The target is a DUF4974 domain-containing protein from Butyricimonas faecalis, possibly one domain of a longer chain: MVYNEVEVPRGGEFDLILADGTTVWLNAGSKLRYPVEFVGKERRVFLEGEAYFAVAKDAGMPFRVEILQQTVEVLGTEFNVSGYTDEATIYTTLVTGKVKVATDSGENMILAPGEQSMLDCRDGHLDKREVDVEKVIAWKKGMFILEEQTLEQIMQKFARWYDMEIVYRDKELKDIVFKGVVPRYAELGEVLNILEKTNEVKFDIEERTVIVFK

The binder is a nanobody, a single antibody domain that reaches its target mainly through three loops, CDR1, CDR2 and CDR3. The starting design is: EVQLLESGGGLVQPGGSLRLSCAASGRPFSSFIIGWFRQAPGKGREFVATITNVIGTTYYGDSVKGRFTISRDNSKNTAYLQMNSLRAEDTAVYYCAAAVILINPNNMGSDVDYWGQGTQVTVSS

Predicted complex (target, then binder):
């Protein structure tokens, strides 16, 4: 079987159409390995990072996304999956259809639209919750939605999208929780200024490094 | 209980090749990012290579880039380090390492959750 690979650098994004008509949107710092043609009994792709899938319907040939220690199985659904090697949790969020999530350790669950699975990479525990799907897929629509996220989580997303490094002068700053919406295509300084207006944190930009302090 | 077992070390002449193997047990192999480190006599542990779970993104230390290749076969629960064009300065104990989360891909050391016991590689004329 012949494979293609797509590597999306930090600061980039990419979308493509697979041999079966499935459309995949890849976020910054993501990698996808996929066969040139789907042959045999399944459609299997390999992912690192974050991607949105609109999978072409084919009940006779399941579509599987293998990401770290998790496999996502669908027949024809729309879903988002996020599993970066530098993060502790793999998220799978179902938009339409049905998704089965399975772990290498043998746990599995089925998601309904509006549900998100969370796989803790350290202990292998698989859990799920209801989420607002529009907030999860906002990145695909050009927005960062900062609902109930810590500064550390937010800055990891910015680090990938703006291709930068983050330095915290005080580790307690990582735990600050923010609310709001910022445009993904705005300049970094503009976005950081929005966060500074809360008077909880300050930023200094030195080349490709953002220094976070009080 | 996660255990890592290295094999394939030995004595080889300069310019020669060796392939090291690392077998993991206790958890499915795809749970781990795998790395190789080495420690020469009287020196600290040096990063050699890292390979990610499934995609297999690789990172190499500057001293081995172009000569060593890390690979993995998840179906056999094994990772490999192919060492070509060996030099006397490659003489060391080589350690397999496994991590669940990789913060520092170019120096995996602080991310390592499990270490192997090591296998000796000696490059001598």
């Amino acid at each position: 079987m012949v494979y293609n690979e797509v590597e999306v650098p930090r600061g980039g994004e990419f979308d493509l159409i697979l041999a079966d008509g499935t459309t995949v949107w890849l976020n910054a710092g993501s990698k996808l390995r996929y066969p040139v043609e789907f042959v045999g009994k399944e459609r299997r792709v390999f992912l690192e990072g974050e991607a949105y899938f609109a999978v072409a319907k084919d009940a006779g040939m399941p579509f599987r996304v293998e990401i770290l220690q998790q496999t996502v199985e669908v027949l024809g659904t729309e879903f988002n999956v996020s599993g970066y090697t530098d993060e502790a949790t793999i998220y799978t969020t179902l938009v339409t259809g049905k998704v089965k999530v399975a772990t290498d350790s043998g746990e599995n669950m089925i998601l309904a639209p509006g549900e998100q699975s969370m796989l803790d990479c350290r202990d292998g525990h698989l859990d799920k919750r209801e989420v607002d799907v529009e907030k999860v897929i906002a990145w695909k629509k050009g927005m960062f939605i900062l609902e109930e996220q810590t500064l550390e989580q937010i800055m990891q997303k910015f680090a990938r999208w703006y291709d930068m490094e983050i330095v915290y002068r005080d580790k307690e700053l990582k735990d600050i929780v923010f609310k709001g919406v910022v445009p993904r295509y705005a300049e970094l300084g503009e976005v950081l200024n929005i966060l500074e207006k809360t008077n909880e944190v300050k930023f200094d930009i030195e080349e490709r490094t953002v220094i976070v302090f009080k | 209980e996660v255990q890592l077992l290295e094999s394939g070390g030995g004595l080889v002449q300069p310019g020669g090749s060796l392939r090291l193997s690392c077998a993991a047990s206790g958890r499915p192999f795809s749970s781990f990012i795998i790395g190789w480190f080495r420690q020469a006599p009287g020196k600290g542990r040096e990063f050699v290579a890292t390979i990610t779970n499934v995609i297999g993104t690789t990172y190499y230390g500057d001293s081995v880039k172009g000569r060593f290749t890390i690979s993995r076969d998840n179906s056999k629960n094994t990772a490999y380090l192919q060492m070509n064009s060996l030099r006397a300065e490659d003489t060391a104990v080589y350690y397999c390492a496994a991590a669940v989360i990789l913060i520092n891909p170019n120096n995996m050391g602080s991310d390592v959750d499990y270490w192997g016991q090591g296998t000796q590689v000696t490059v001598s004329s």

Residues in both chains are numbered sequentially along the sequences shown, so the nanobody numbers follow no antibody scheme. Structures and outcomes alike are computed, not measured: each mutation is judged on a modelled complex and on how well its interface rates.

The site on the target is a patch of neighboring strands bordered by loops. The strands contribute Lys31, Leu32 and Arg33, then Phe46, Leu47 and Glu48, then Glu66 and its neighbors. The loops add Leu68, Gln69, the stretch from Thr85 to Ala88, Asp104, Ser105, and Cys121 to Asp123. Greasy side chains therefore sit close to both acidic and basic ones.

### Round 1: S30L and T57I

S30L in CDR1 and T57I in CDR2 are tried together on the starting design, and the pair is predicted to weaken binding by a large margin. The baseline stays as it is. In the baseline, the binder's Ser30 hydrogen-bonds to the target's Asp104, while the binder's Thr57 hydrogen-bonds to the target's Lys31 and rests against it. With both mutations in place the model no longer settles on a trustworthy docking, so no new contacts can be read. A likely reason is that leucine and isoleucine cannot replace the hydrogen bonds of the two hydroxyls, though the pair does not show which loss matters more.

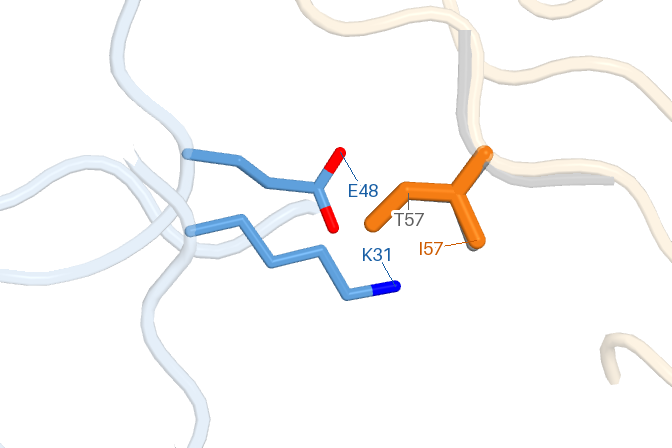
Close-up of T57I laid onto the earlier design's pose, with the old side chain in gray, the new one in orange and the target's Lys31 and Glu48 in blue. In every panel, a dashed line is a polar contact in that particular model; a bond that most other predictions lack is treated as absent in the text.

### Round 2: I55L and D113Y

The next pair, again on the starting design, is I55L in CDR2 and D113Y in CDR3. It is computed to be strongly unfavorable, and the baseline is kept. The binder's Ile55 lies against the target's Lys31, Phe46, Leu47 and Glu48, and its backbone hydrogen-bonds to the target's Arg33. The binder's Asp113 forms a salt bridge with the target's Arg122. The variant has no dependable pose. Tyrosine carries no negative charge to pair with Arg122, which may account for part of the drop. Leucine is as greasy as isoleucine and differs only in shape, so the contacts do not say whether I55L contributes.

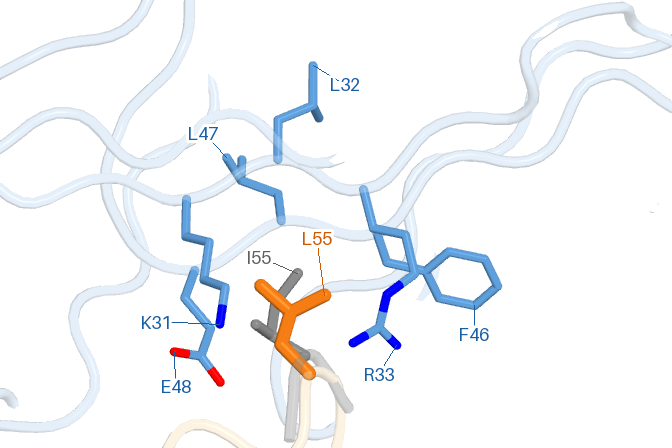
Close-up of I55L beside the target's Lys31, Leu32, Arg33, Phe46, Leu47 and Glu48.

### Round 3: S31A and V100F

S31A in CDR1 and V100F in CDR3 come next, and together they are predicted to strengthen binding. The design carrying both becomes the baseline. Before the change, the binder's Ser31 only grazes the target's Gln69 and Asp104; afterwards, Ala31 sits against Gln69. At position 100, valine and phenylalanine touch the same target residues, Cys121 and Arg122. Phenylalanine is larger and aromatic, so it may cover that pair more fully, but the two mutations arrive together and neither can claim the gain alone.

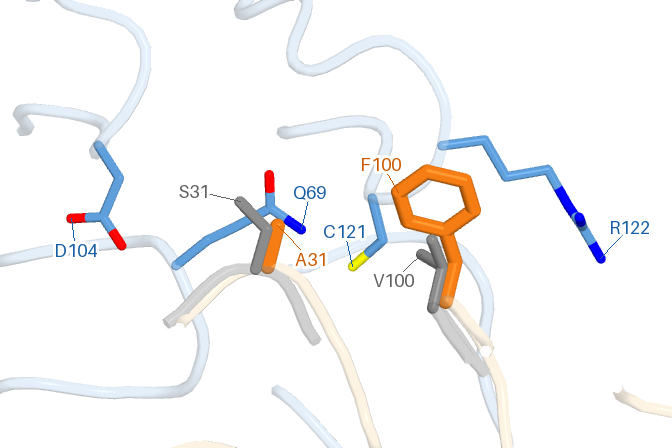
Close-up of V100F and S31A with the target's Gln69, Asp104, Cys121 and Arg122.

### Round 4: S30V and I55Q

On the new baseline, S30V in CDR1 is paired with I55Q in CDR2. This combination is computed to be highly unfavorable, and the baseline does not change. The binder's Ser30 still hydrogen-bonds to the target's Asp104, and its Ile55 still covers Lys31, Phe46, Leu47 and Glu48 on the target. The modelling gives no reliable placement for the variant. Both swaps run against their surroundings: valine cannot hydrogen-bond to Asp104 through its side chain, and glutamine brings a polar group towards Phe46 and Leu47. Either could be the cause.

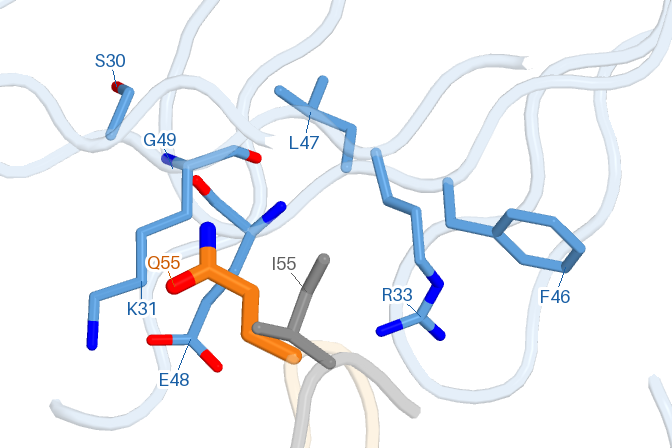
Close-up of I55Q laid onto the earlier design's pose, near the target's Lys31, Arg33, Phe46, Leu47 and Glu48.

### Round 5: I33M and I101S

This round joins I33M in CDR1 to I101S in CDR3, and the result is predicted to weaken binding severely. The baseline carries on unchanged. The binder's Ile33 makes only marginal contact with the target's Thr85. Its Ile101 does more, lying against Asp86, Glu87, Ala88 and Arg122 of the target. The variant cannot be docked with confidence. Serine is much smaller than isoleucine and would leave most of that surface uncovered, which makes I101S a plausible culprit, but the round does not separate it from I33M.

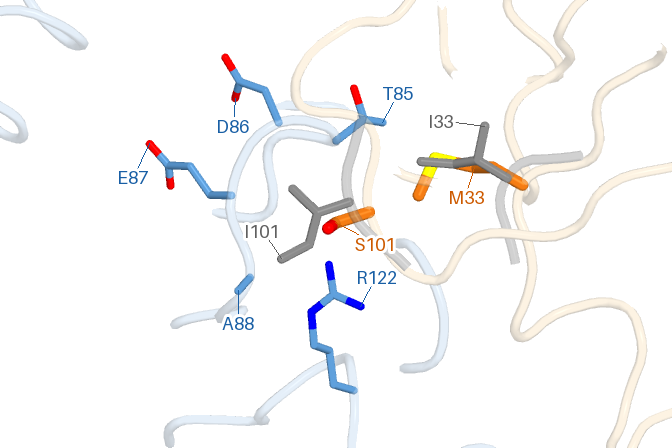
Close-up of I101S and I33M with the target's Thr85, Asp86, Glu87, Ala88 and Arg122.

### Round 6: I34M and V54K

I34M in CDR1 and V54K in CDR2 are made together, and the pair is computed to be strongly favorable. It becomes the baseline. Position 34 has no steady contact with the target either before or after. At position 54, the binder's valine lies on the target's Phe46 and Leu68, with its backbone hydrogen-bonded to Arg33. Lysine instead forms salt bridges with the target's Glu66 and Asp104, hydrogen-bonds to the backbone of Leu68, and rests on Glu66 and Leu68. A positive charge between two acids is the likely source of the gain, though I34M is not excluded. The improvement comes despite losses elsewhere: the binder's Arg27 gives up hydrogen bonds to Gln69 and to the backbone of Cys121, and Thr57 no longer rests on Lys31. The binder's Pro28 gains contact with the target's Ser105.

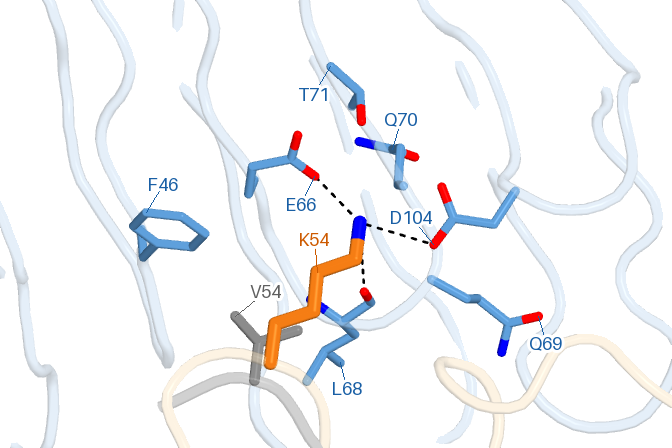
Close-up of V54K with the target's Phe46, Glu66, Leu68, Gln69, Gln70, Thr71 and Asp104.

### Round 7: S30L and F100W

S30L returns, this time alongside F100W in CDR3, and the pair is predicted to weaken binding greatly. The baseline holds. The binder's Ser30 is hydrogen-bonded to the target's Asp104, and its Phe100 lies on Cys121 and Arg122. No credible pose emerges for the variant. Leucine again removes the hydroxyl that meets Asp104, a probable cost. Tryptophan keeps the aromatic character but is bulkier, and whether it fits here cannot be told from this pair.

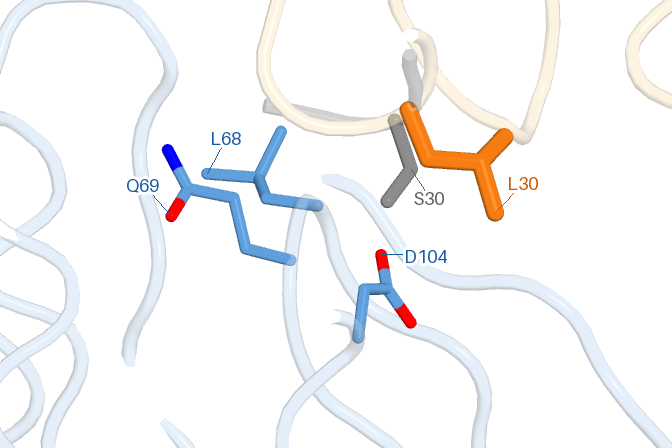
Close-up of S30L with the target's Leu68, Gln69 and Asp104.

### Round 8: K54V and G109E

K54V puts valine back in CDR2, and G109E adds an acid in CDR3. The pair is computed to be unfavorable, and the baseline is retained. Here the model does give a readable pose. The binder's Val54 returns to the target's Phe46 and Leu68, and the salt bridges to Glu66 and Asp104 disappear along with the hydrogen bond to the backbone of Leu68. The binder's Arg27 regains its hydrogen bond to Gln69. Position 109 touches nothing steadily on the target in either form. Losing the lysine's charge is the simplest explanation, and it agrees with round 6, although G109E could still act indirectly.

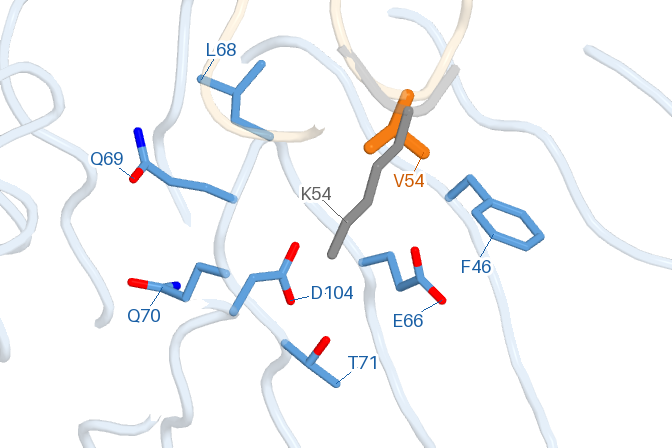
Close-up of K54V with the target's Phe46, Glu66, Leu68, Gln69, Gln70, Thr71 and Asp104.

### Round 9: T52N and I55R

Two CDR2 mutations, T52N and I55R, are tested together. They are predicted to weaken binding by a wide margin, so the baseline stands. The binder's Thr52 hydrogen-bonds to the target's Glu48 and also touches Thr85. Its Ile55 lies among Lys31, Leu32, Arg33, Phe46, Leu47 and Glu48 of the target. The variant's pose cannot be trusted. Arginine would bring a positive charge close to Lys31 and Arg33 and to greasy neighbors, which probably hurts. The share owed to T52N is unknown.

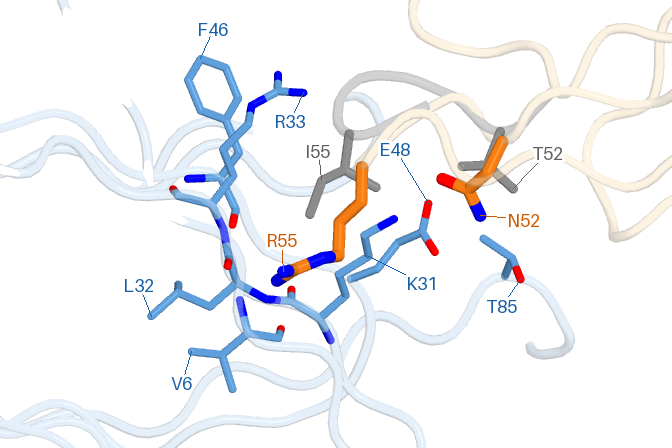
Close-up of I55R and T52N laid onto the earlier design's pose, near the target's Lys31, Leu32, Arg33, Phe46, Glu48 and Thr85.

### Round 10: I33M and N53H

I33M appears again in CDR1, now with N53H in CDR2, and the combination is computed to be unfavorable. The baseline remains. The listed contacts barely move: the binder's residue 33 rests on the target's Thr85 as isoleucine or methionine, and residue 53 rests on Leu68 as asparagine or histidine. The contacts therefore do not explain the decline.

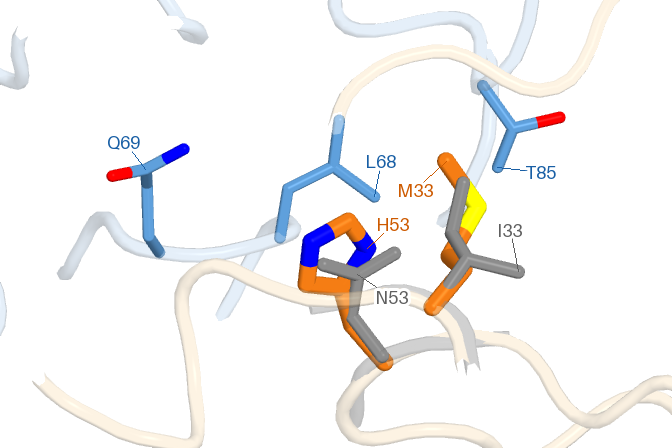
Close-up of N53H and I33M with the target's Leu68, Gln69 and Thr85.

### Round 11: I33Y and N53D

The same two positions change again, to I33Y and N53D. This version is predicted to weaken binding heavily, and it is not carried forward. On paper it gains contacts: the binder's Tyr33 reaches the target's Leu68 as well as Thr85, and Asp53 hydrogen-bonds to the backbone of Leu68. Neighboring binder residues pay for this. Ala31 leaves Gln69, Thr52 leaves Thr85, and Lys54 trades its contact with Leu68 for one with Phe46. The larger tyrosine may crowd this region, but the contacts alone do not settle why the drop is so large.

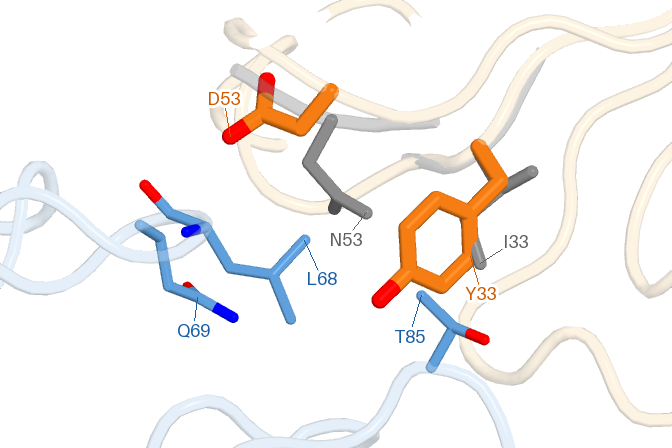
Close-up of N53D and I33Y with the target's Leu68, Gln69 and Thr85.

### Round 12: K54D and L102I

K54D in CDR2 is combined with L102I in CDR3, and the pair is computed to be severely unfavorable. The baseline is unchanged. The binder's Lys54 forms salt bridges with the target's Glu66 and Asp104, while its Leu102 bonds backbone to backbone with Thr85. The variant yields no pose worth reading. Aspartate would set a negative charge against two acids, so repulsion is a reasonable explanation. The effect of L102I stays open.

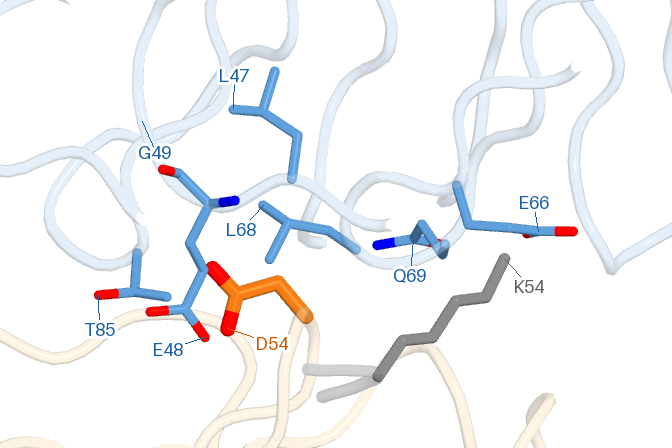
Close-up of K54D laid onto the earlier design's pose, near the target's Glu48, Glu66, Leu68, Gln69 and Thr85.

### Round 13: P28V and I103R

P28V in CDR1 and I103R in CDR3 are introduced together and are predicted to strengthen binding. The design with both becomes the baseline. The contacts hardly register the change: the binder's residue 28 touches the target's Asp104 and Ser105 in both forms, and residue 103 touches Asp86 in both. Arginine's positive charge near the acidic Asp86 may help, but no salt bridge is seen in the model, and P28V may contribute too.

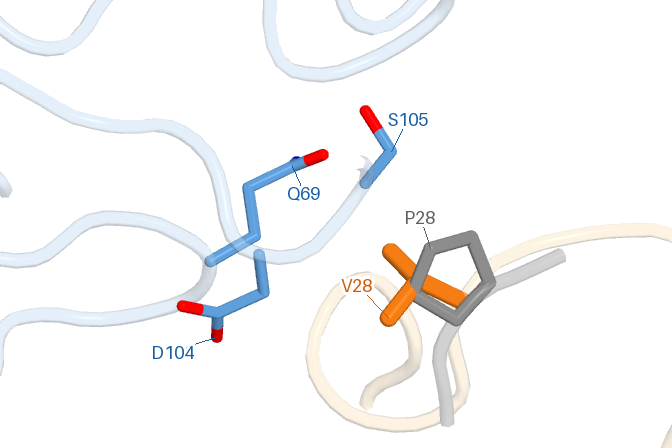
Close-up of P28V with the target's Gln69, Asp104 and Ser105.

### Round 14: R27W and S30I

Both mutations here, R27W and S30I, fall in CDR1. Together they are computed to be very unfavorable, and the baseline persists. The binder's Arg27 hydrogen-bonds to the backbone of the target's Arg122 and rests on Asp123; its Ser30 hydrogen-bonds to Asp104. The variant has no convincing pose. Tryptophan lacks arginine's charge beside Asp123, and isoleucine lacks serine's hydroxyl, so the pair probably sheds polar contacts at both places.

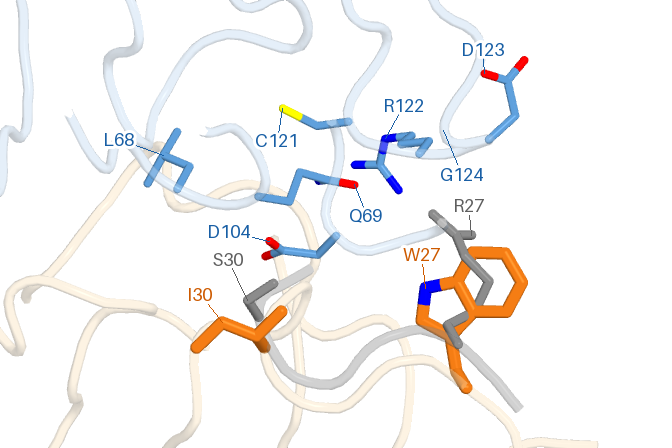
Close-up of R27W and S30I with the target's Gln69, Asp104, Cys121, Arg122 and Asp123.

### Round 15: I55T and F100I

I55T in CDR2 meets F100I in CDR3, and the pair is predicted to weaken binding drastically. The baseline is not replaced. The binder's Ile55 covers Lys31, Leu32, Phe46, Leu47 and Glu48 on the target, and its Phe100 covers Cys121 and Arg122. In the variant's model neither new residue keeps a steady contact, and the binder's Val28 also loses Ser105. Threonine is smaller and more polar than isoleucine, and isoleucine lacks phenylalanine's ring, so both probably give up cover.

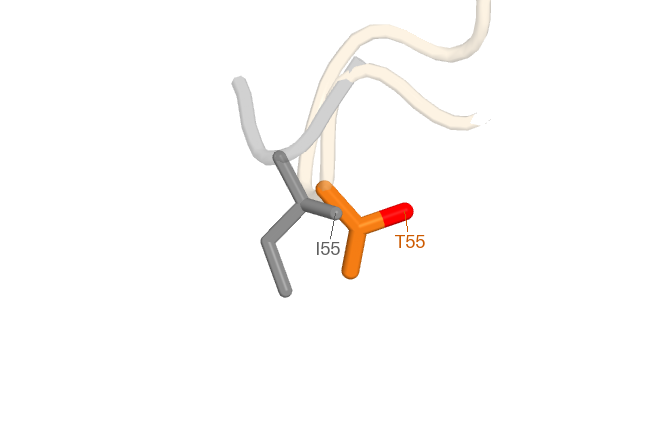
Close-up of I55T, with the old binder laid onto the new pose and no target residue near enough to be drawn.

### The final design

The best design is the baseline set in round 13. It carries P28V, S31A, I34M, V54K, V100F and I103R, and its predicted binding is far stronger than that of the starting design: EVQLLESGGGLVQPGGSLRLSCAASGRVFSAFIMGWFRQAPGKGREFVATITNKIGTTYYGDSVKGRFTISRDNSKNTAYLQMNSLRAEDTAVYYCAAAFILRNPNNMGSDVDYWGQGTQVTVSS

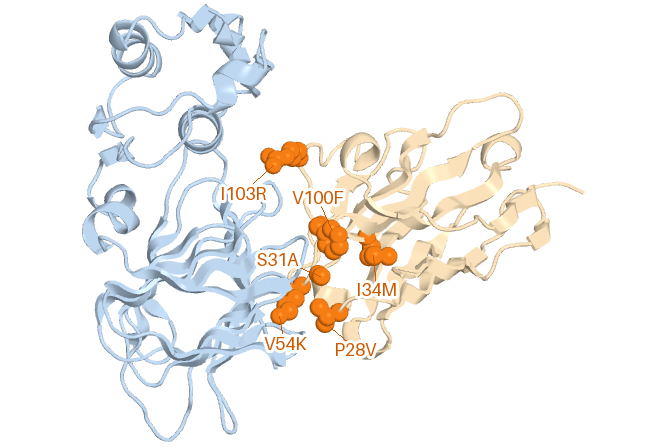
The whole final complex, with the target in pale blue, the binder in pale orange and the side chains that differ from the start as orange spheres.

### What this target wants from a binder

The predictions favor a binder that matches charge at the edges and stays greasy over the strands. Position 54 has the clearest case: lysine suits the target's Glu66 and Asp104, while valine and aspartate both fare worse there, each with a partner mutation. Position 30 favors a small side chain that can hydrogen-bond to Asp104, since every greasy replacement tried goes with a large predicted loss, though never alone.

Position 55 favors isoleucine over the strands. Leucine, glutamine, arginine and threonine all appear in heavily weakened pairs, so even a conservative swap there is a risk. Position 100 favors phenylalanine against Cys121 and Arg122, with tryptophan and isoleucine both appearing in losing pairs. At position 101, a broad greasy side chain looks preferable to serine.

The polar partners seem worth keeping: Arg27 by Arg122 and Asp123, Thr52 by Glu48, Thr57 by Lys31, and Asp113 opposite Arg122. Each has been changed only once and in company, so that advice is tentative. So is the case for arginine at 103 near Asp86. Positions 33 and 53 are best left as isoleucine and asparagine, for reasons the contacts do not make clear. Above all, the predictions advise against placing acids opposite Glu66 and Asp104, and against counting new contacts as proof of a better binder.